Engineer: An isoleucine sits in a loop at this site on an acyl-CoA thioesterase from Hymenobacteraceae. How does our 64-residue minibinder meet it?

The target is MSVNPHPSAFCLDIAITASDIDDLGHVNNVVYLKWVQEVSSGHWDEIAPPAIKEKYLWVVLRHEIDFLKPVFLGESITGYTWVGDYQGAKFERYVTLYKAGTLEKVASAKTIWCLVDAKSIRPMRIEQELVDLLNQPIL

The starting binder is MDKKSSKELYDEMVRYMKENGVSAPLKEENGKPIIDKPAALIEDPKLRELAERFLRKVEEEANQ

A model of the two together, with the target as the first chain:
Amino acid sequence: MSVNPHPSAFCLDIAITASDIDDLGHVNNVVYLKWVQEVSSGHWDEIAPPAIKEKYLWVVLRHEIDFLKPVFLGESITGYTWVGDYQGAKFERYVTLYKAGTLEKVASAKTIWCLVDAKSIRPMRIEQELVDLLNQPIL
Amino acid sequence: MDKKSSKELYDEMVRYMKENGVSAPLKEENGKPIIDKPAALIEDPKLRELAERFLRKVEEEANQ
Repeated sequence: MSVNPHPSAFCLDIAITASDIDDLGHVNNVVYLKWVQEVSSGHWDEIAPPAIKEKYLWVVLRHEIDFLKPVFLGESITGYTWVGDYQGAKFERYVTLYKAGTLEKVASAKTIWCLVDAKSIRPMRIEQELVDLLNQPIL
Repeated sequence: MDKKSSKELYDEMVRYMKENGVSAPLKEENGKPIIDKPAALIEDPKLRELAERFLRKVEEEANQ
């Protein structure tokens, strides 16, 4: 049984290493942010053709993260990500993190990404082609 | 209001990182540094300042 919170969700399995564990025996909250970004980048890396990746940079303007449950050494994480609304150069992205193989949600996040032209380093308007790319089902 | 453009701030960050061997706090993709964490988590004070200014400028331009 798999959890799939959204029809277009990209999924990434993440391993936990000893360096992720704090003095209290569980994963440091900063590591959750690292996972959110890895899942998000993994989606883009998977769907974007090389020419598109060379044209654009994504810059994070804001993260909103709810830390719901602790994670311990020996566990692993499955992350899901999908996009929400967009306006101008800004795109909303959602991430949920689960203990792998379970329905146990350990974090949820909303990130505001800004599309930036890789040459001029200026924000660019998000056009329908990019919206369609980001919303395509993962096969 | 920062007088430098987003491009000028980005180029200054890249130059600073290269000249000072500071690359660990930012992800690099195809030779281009990407700010992949909140600027407050960047330990190098000058790099943090440049990243904060860059992000503010990007958001200002995005809102125009």

Analyst: That is target Ile121, touched by Ser6, Lys7 and Tyr10 from the binder's first helix and Phe54 from its second. These structures and all effects on binding are computed estimates, untested by experiment.

Engineer: The first candidate changes binder Ser6 to Lys, Phe54 to Leu and Glu59 to His. What happens?

Analyst: Ser6 hydrogen-bonds to target Ile121's backbone, Phe54 also touches target Val59, and Glu59 forms a salt bridge with target Lys90. The candidate ranks far worse. No reliable bound arrangement emerges, so the cause is unclear, and the start remains the working design.

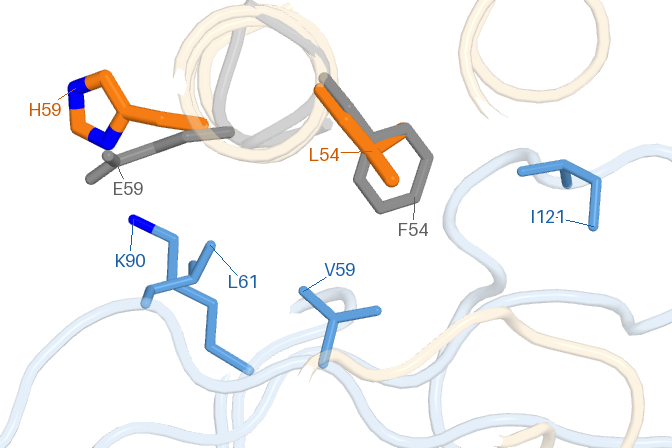
Glu59 to His and Phe54 to Leu are overlaid on the earlier pose, with old side chains gray, new ones orange, and target Val59, Leu61, Lys90 and Ile121 blue. Throughout, dashed lines are the polar contacts of just the one model drawn; only those that persist from model to model count as bonds in the text.

Engineer: What about Leu41 to Phe with Glu61 to Ala?

Analyst: Loop residue Leu41 touches target Val30, while Glu61, on the second helix, pairs with target Arg122. The edits are predicted to be harmless but are not kept. Phe41 adds target Leu33 and Ala61 loses the salt bridge, so that bridge may be dispensable, or the effects may cancel.

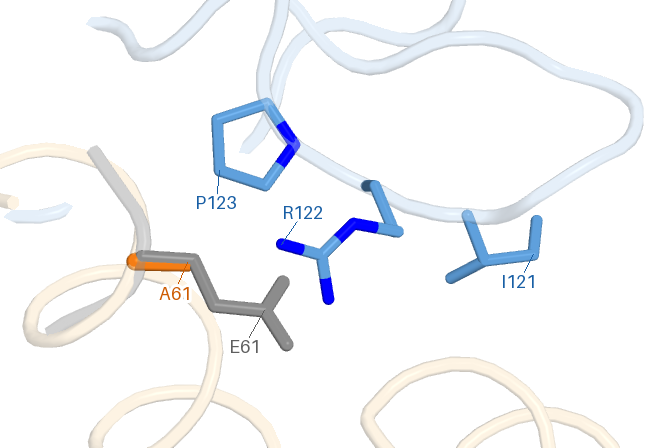
Glu61 to Ala is shown beside target Arg122 and Pro123.

Engineer: And Phe54 to Val with Ala62 to Ser, both in the second helix?

Analyst: Phe54 lies against target Val59 and Ile121, and Ala62 against target Pro123. Binding is less likely, by the model. Ser62 keeps its contact while Val54 has no lasting partner, suggesting valine is too short for this hydrophobic patch.

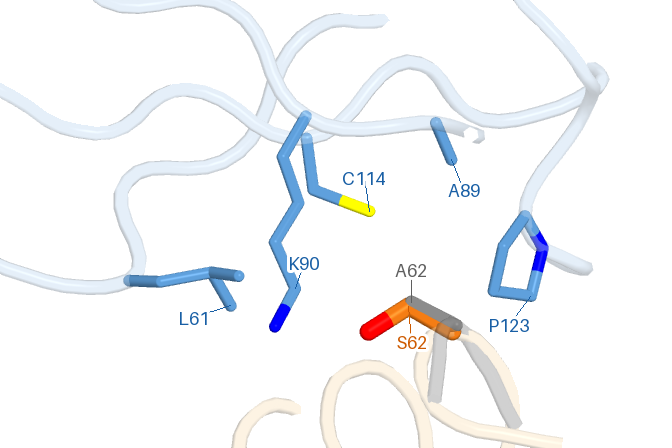
Ala62 to Ser appears near target Lys90 and Pro123.

Engineer: How do Lys37 to Pro and Glu61 to Tyr fare?

Analyst: Lys37, in a loop, only grazes target Gln37, and Glu61 has its salt bridge. This ranks better and becomes the working design. Tyr61 hydrogen-bonds to target Arg122 and rests against it and Pro123, plausibly combining polar and ring contacts. Pro37 adds no contact but may stiffen the loop.

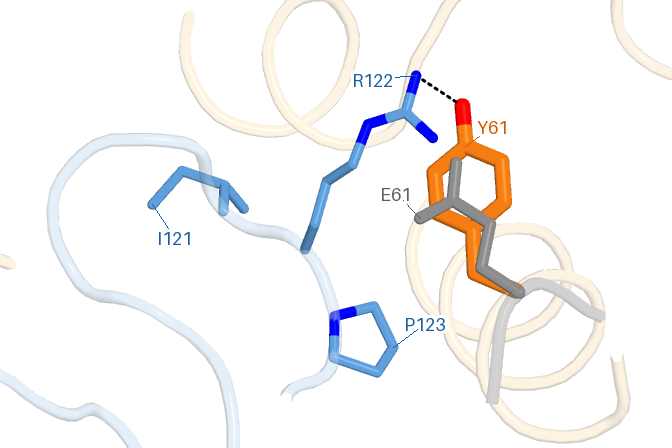
Glu61 to Tyr is drawn with target Arg122 and Pro123.

Engineer: What does Tyr61 to Trp do alone?

Analyst: Replacing that tyrosine against target Arg122 and Pro123 is predicted to be harmful. Tryptophan hydrogen-bonds to the proline's backbone but leaves the arginine, which appears to be a useful partner.

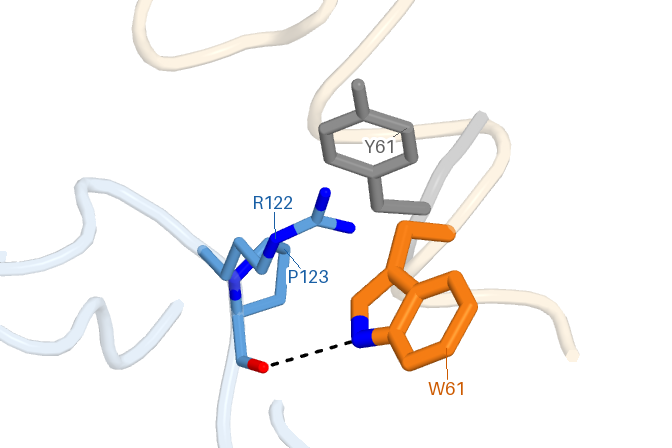
Tyr61 to Trp sits beside target Arg122 and Pro123.

Engineer: Suppose we change Lys7 to Asp and Leu55 to Tyr?

Analyst: Lys7 touches target Ser120 and Ile121, while Leu55, on the second helix, skims the target strand around Val60. The pair ranks worse. Tyr55 meets target Val59, and Asp7 bridges to target Arg122 as binder Tyr61 loses its hydrogen bond there, perhaps through competition.

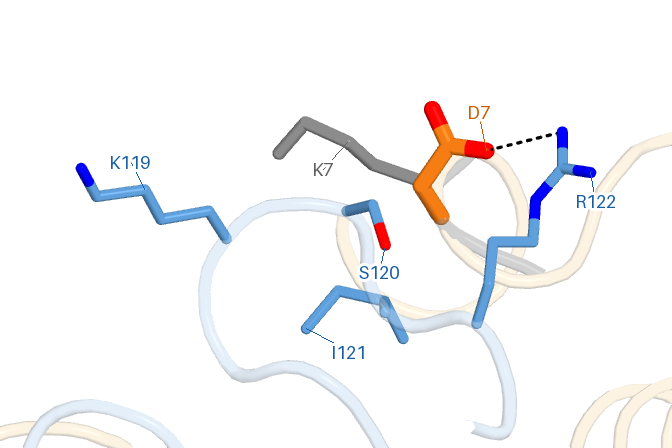
Lys7 to Asp is shown with target Ser120, Ile121 and Arg122.

Engineer: What of Lys7 to Leu, Pro38 to Trp and Tyr61 to Asp?

Analyst: Lys7 and Tyr61 contact the target's Ile121 loop, and loop residue Pro38 touches target Leu33. The ranking is about level, so the working design stays. The binder shifts, with Leu7 on target Ile121, Trp38 on target His63 and Asp61 bridging to target Arg122. New backbone pairing with target Trp58 may offset the lost ring.

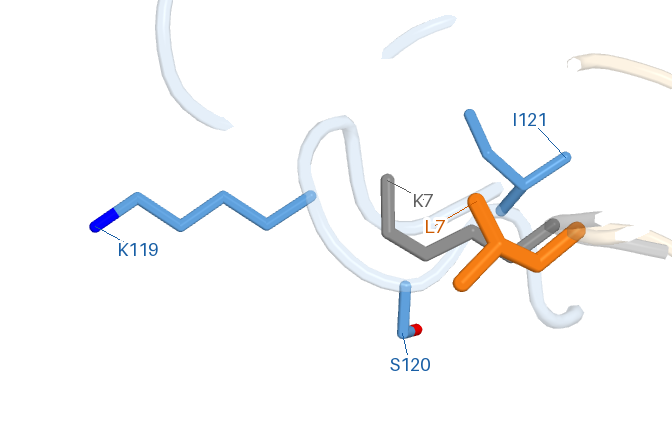
Lys7 to Leu appears beside target Ser120 and Ile121.

Engineer: And Ser6 to Trp with Lys7 to Asp?

Analyst: Both old residues contact target Ile121. By the model, this candidate is far less likely to bind. It finds no dependable placement, possibly because tryptophan cannot fit where serine meets the backbone, though Asp7 may contribute.

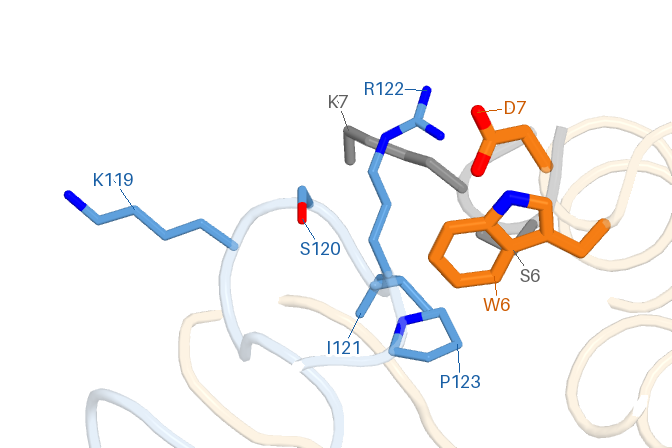
Ser6 to Trp and Lys7 to Asp are drawn near target Ile121 and Arg122.

Engineer: How about Asp36 to Tyr, Phe54 to Tyr and Tyr61 to Glu?

Analyst: Loop residue Asp36 contacts target Gln37, Val60 and Trp113, Phe54 spans target Val59 and Ile121, and Tyr61 holds target Arg122. The combination is predicted to be harmful. Glu61 makes a salt bridge, but Tyr36 loses target Val60, and binder positions 6 and 54 stop packing against target Ile121. That thinner hydrophobic cover could explain it.

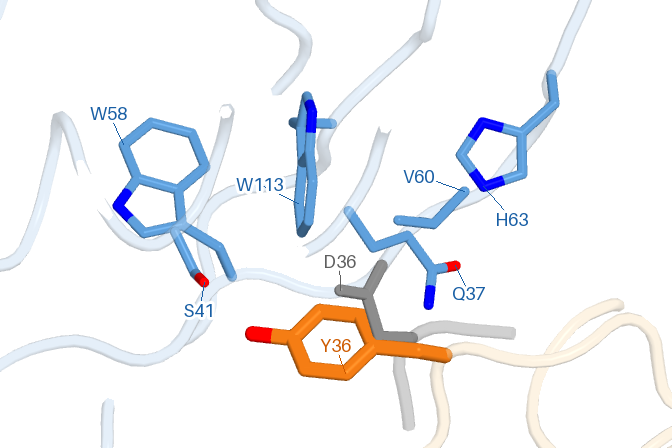
Asp36 to Tyr is shown among target Gln37, Val60 and Trp113.

Engineer: What follows from Lys32 to Arg and Ile35 to Val?

Analyst: Lys32, on the second strand, rests on target Leu57, and loop residue Ile35 brushes target Val59 and Val60. The edits are predicted to be harmless and are set aside. Arg32 loosens its contact while Val35 reaches target Gln37, apparently an even trade.

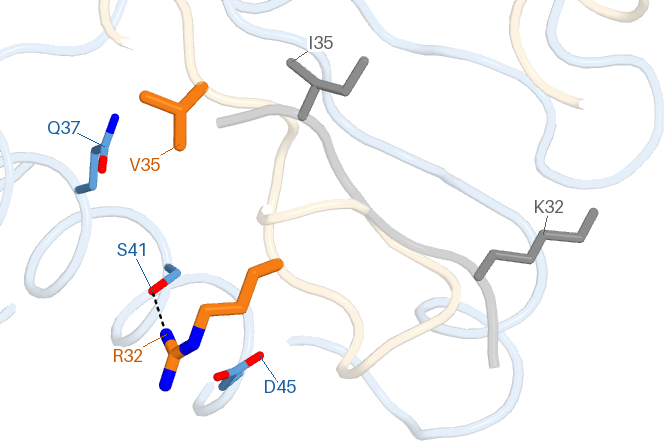
Lys32 to Arg and Ile35 to Val appear with target Gln37, Ser41 and Asp45, the old binder overlaid on the new pose.

Engineer: And Lys7 to Trp with Val58 to Arg?

Analyst: Lys7 lies along target Ser120 and Ile121, and Val58, on the second helix, meets target Cys114. This ranks far worse. No convincing complex forms. Burying a long, charged side chain at 58 may be costly, but tryptophan's share is unknown.

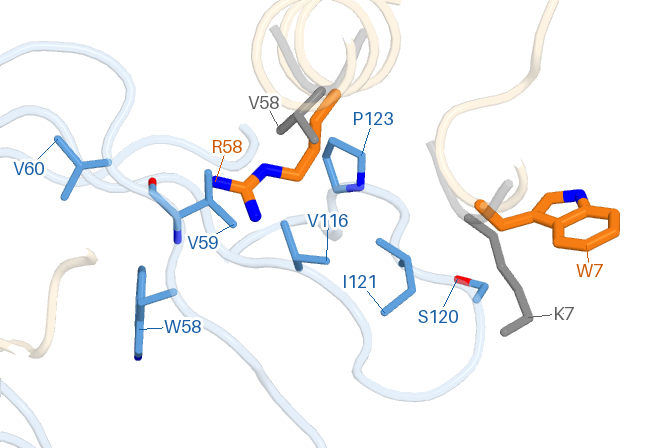
Val58 to Arg and Lys7 to Trp are overlaid on the earlier pose near target Val59, Val116 and Ile121.

Engineer: What about Leu26 to Tyr, Glu29 to Gln and Leu41 to Gln?

Analyst: Loop residue Leu26 has no stable contact, and Leu41 touches target Val30. Glu29, on the first strand, grazes target Lys53 and lies near target Asp45 in the starting design. The model finds binding more likely, and all three edits carry forward. Tyr26 stays free, Gln41 keeps its partner, and Gln29 settles against target Ser41 and Asp45. Relief of charge repulsion is plausible, though no edit is isolated.

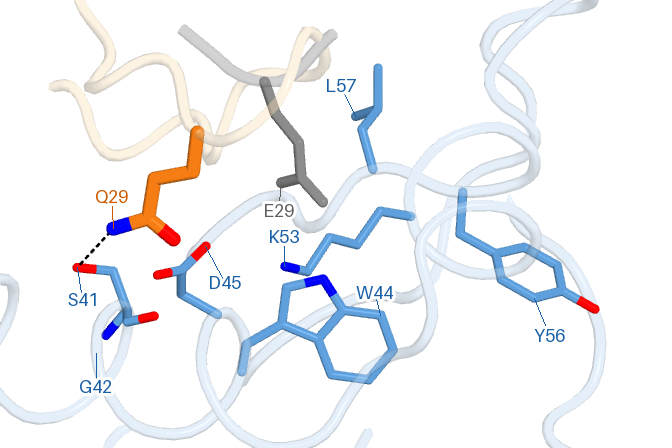
Glu29 to Gln is drawn with target Ser41, Asp45 and Lys53.

Engineer: How do Lys32 to His and Ala62 to Tyr compare?

Analyst: Lys32 now touches target Lys53, Glu54 and Ala118, and Ala62 sits on target Pro123. The candidate ranks worse. His32 meets target Leu57, while Tyr62 leaves the proline for target Gln87 through Lys90. Position 62 may need to stay small.

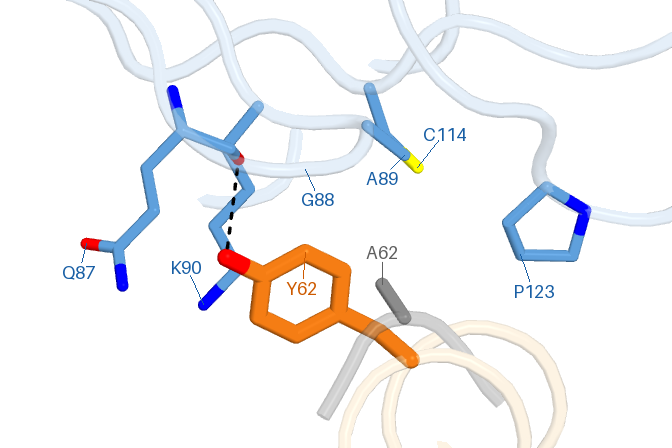
Ala62 to Tyr appears among target Gln87, Lys90 and Pro123.

Engineer: And Ile34 to Asn with Asp36 to Glu?

Analyst: Ile34, on the second strand, contacts target Ser41 and Trp113, and Asp36 now hydrogen-bonds to target His63. Predicted binding hardly changes, so neither is kept. Glu36 bonds to target Gln37 as well, perhaps compensating for the packing Asn34 gives up.

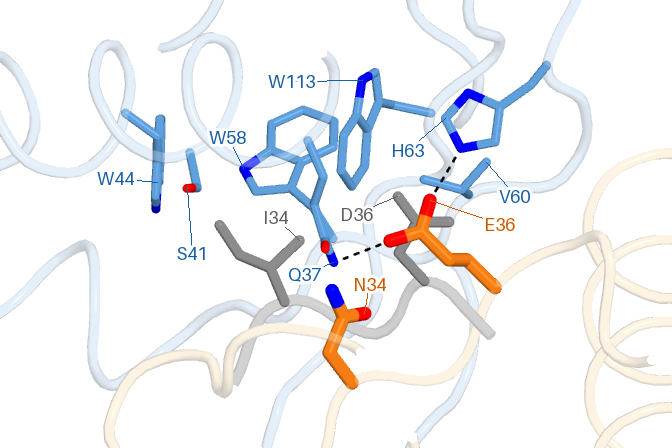
Asp36 to Glu and Ile34 to Asn are shown with target Gln37, His63 and Trp113.

Engineer: What happens with Ser6 to Tyr and Val58 to His?

Analyst: These replace the small residues against target Ile121 and Cys114, and are predicted to be very harmful. Both rings reach target Pro123, but the binder shifts and its Ile34 and Ile35 lose contacts. The added bulk probably displaces it.

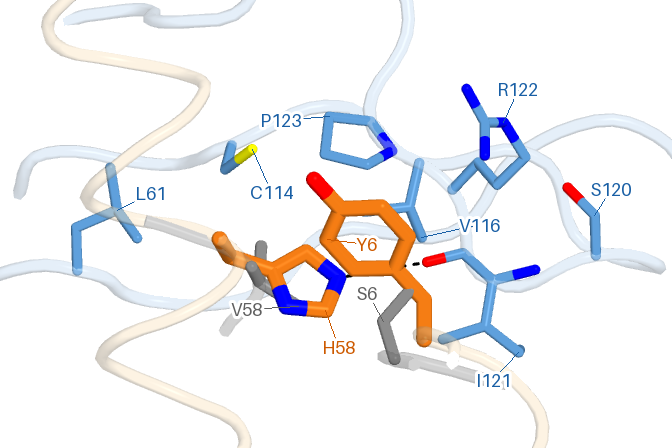
Val58 to His and Ser6 to Tyr sit near target Cys114, Ile121 and Pro123.

Engineer: And Lys27 to Gln alone?

Analyst: Lys27, on the first strand, skims target Gln37, Glu38 and Ser41. The edit ranks better and joins the working design. Gln27 lies against target Gln37, and binder Gln29 and Asp36 gain hydrogen bonds, although Ile34 loses contacts. A neutral amide may sit more comfortably on this target helix.

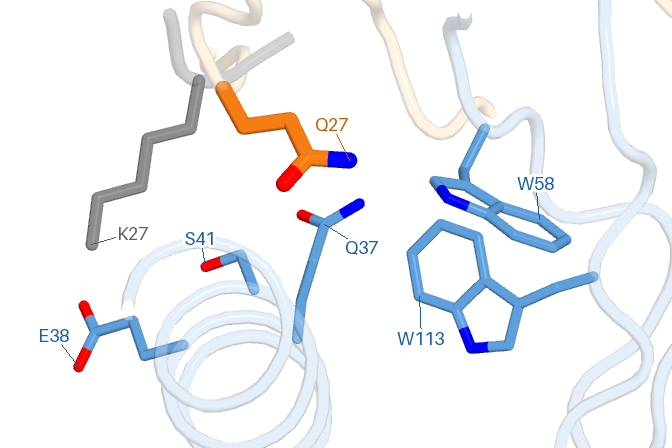
Lys27 to Gln is drawn beside target Gln37, Glu38 and Ser41.

Engineer: What about changing Pro37 to Lys, its original residue?

Analyst: Pro37 has no persistent target contact. The reversal makes binding less likely, by the model. Lysine finds no partner either, and binder Asp36 loses its hydrogen bond to target His63, suggesting that proline helps by shaping the loop.

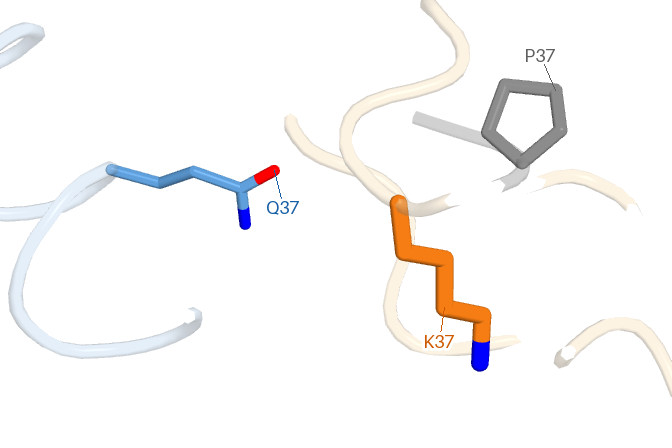
Pro37 to Lys appears with target Gln37.

Engineer: How about Gln29 to Leu, Asn30 to Ser and Tyr61 to Glu?

Analyst: Gln29 bonds to target Trp58's backbone, loop residue Asn30 touches target Lys53 and Glu54, and Tyr61 holds target Arg122. The ranking is far worse. The binder shifts, and although Glu61 forms a salt bridge, Leu29 and Ser30 disengage, probably loosening that edge of the interface.

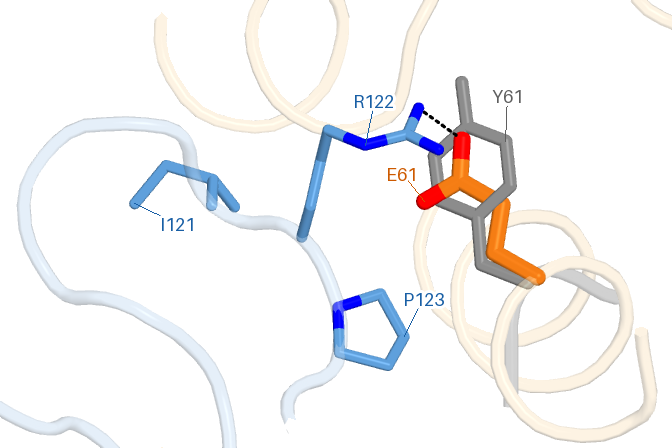
Tyr61 to Glu is shown beside target Arg122 and Pro123.

Engineer: And Asp36 to Gln?

Analyst: Asp36 hydrogen-bonds to target Gln37 and His63. The edit is predicted to be harmless but is not adopted. Glutamine bonds instead to the backbone of target Trp58 and Val60, seemingly a fair exchange.

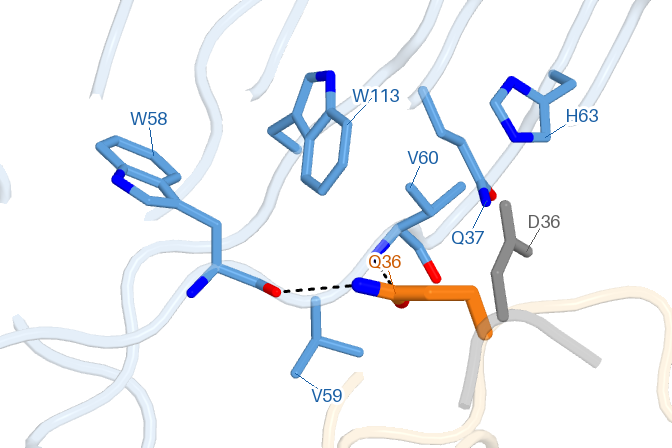
Asp36 to Gln is drawn among target Gln37, Trp58, Val60 and His63.

Engineer: Which design comes out best overall?

Analyst: The working design carrying Leu26 to Tyr, Lys27 to Gln, Glu29 to Gln, Lys37 to Pro, Leu41 to Gln and Glu61 to Tyr, which ranks far better than the start.

Its sequence is MDKKSSKELYDEMVRYMKENGVSAPYQEQNGKPIIDPPAAQIEDPKLRELAERFLRKVEEYANQ

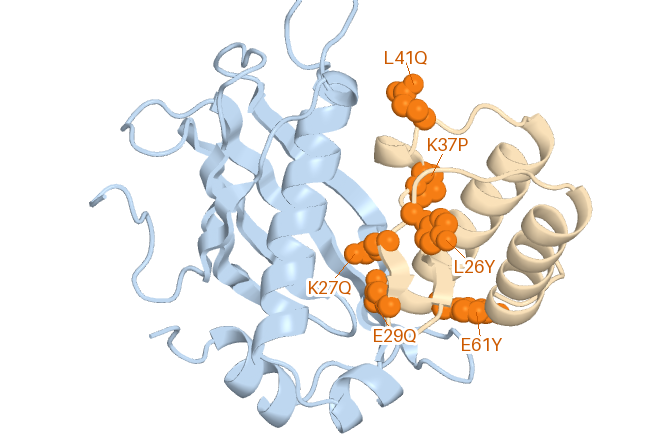
The final complex shows the target pale blue, the binder pale orange, and side chains that differ from the start as orange spheres.

Engineer: What does this target want from a binder?

Analyst: The predictions favor a close fit around target Ile121, Val59, Cys114 and Pro123. On the binder, that means a small hydrogen-bonding residue at 6, phenylalanine at 54, a compact hydrophobic residue at 58 and a small one at 62, though this evidence comes from combined edits.

Single edits support tyrosine over tryptophan at 61, against target Arg122, and both glutamine at 27 and loop proline at 37 over lysine. A neutral amide appears to suit binder position 29, while 36 accepts aspartate, glutamate or glutamine.

The predictions disfavor bulk at binder positions 6, 58 and 62, smaller side chains at 54, and aspartate at 7. Extra contacts seem to offer little when they disturb the fit around the target's isoleucine.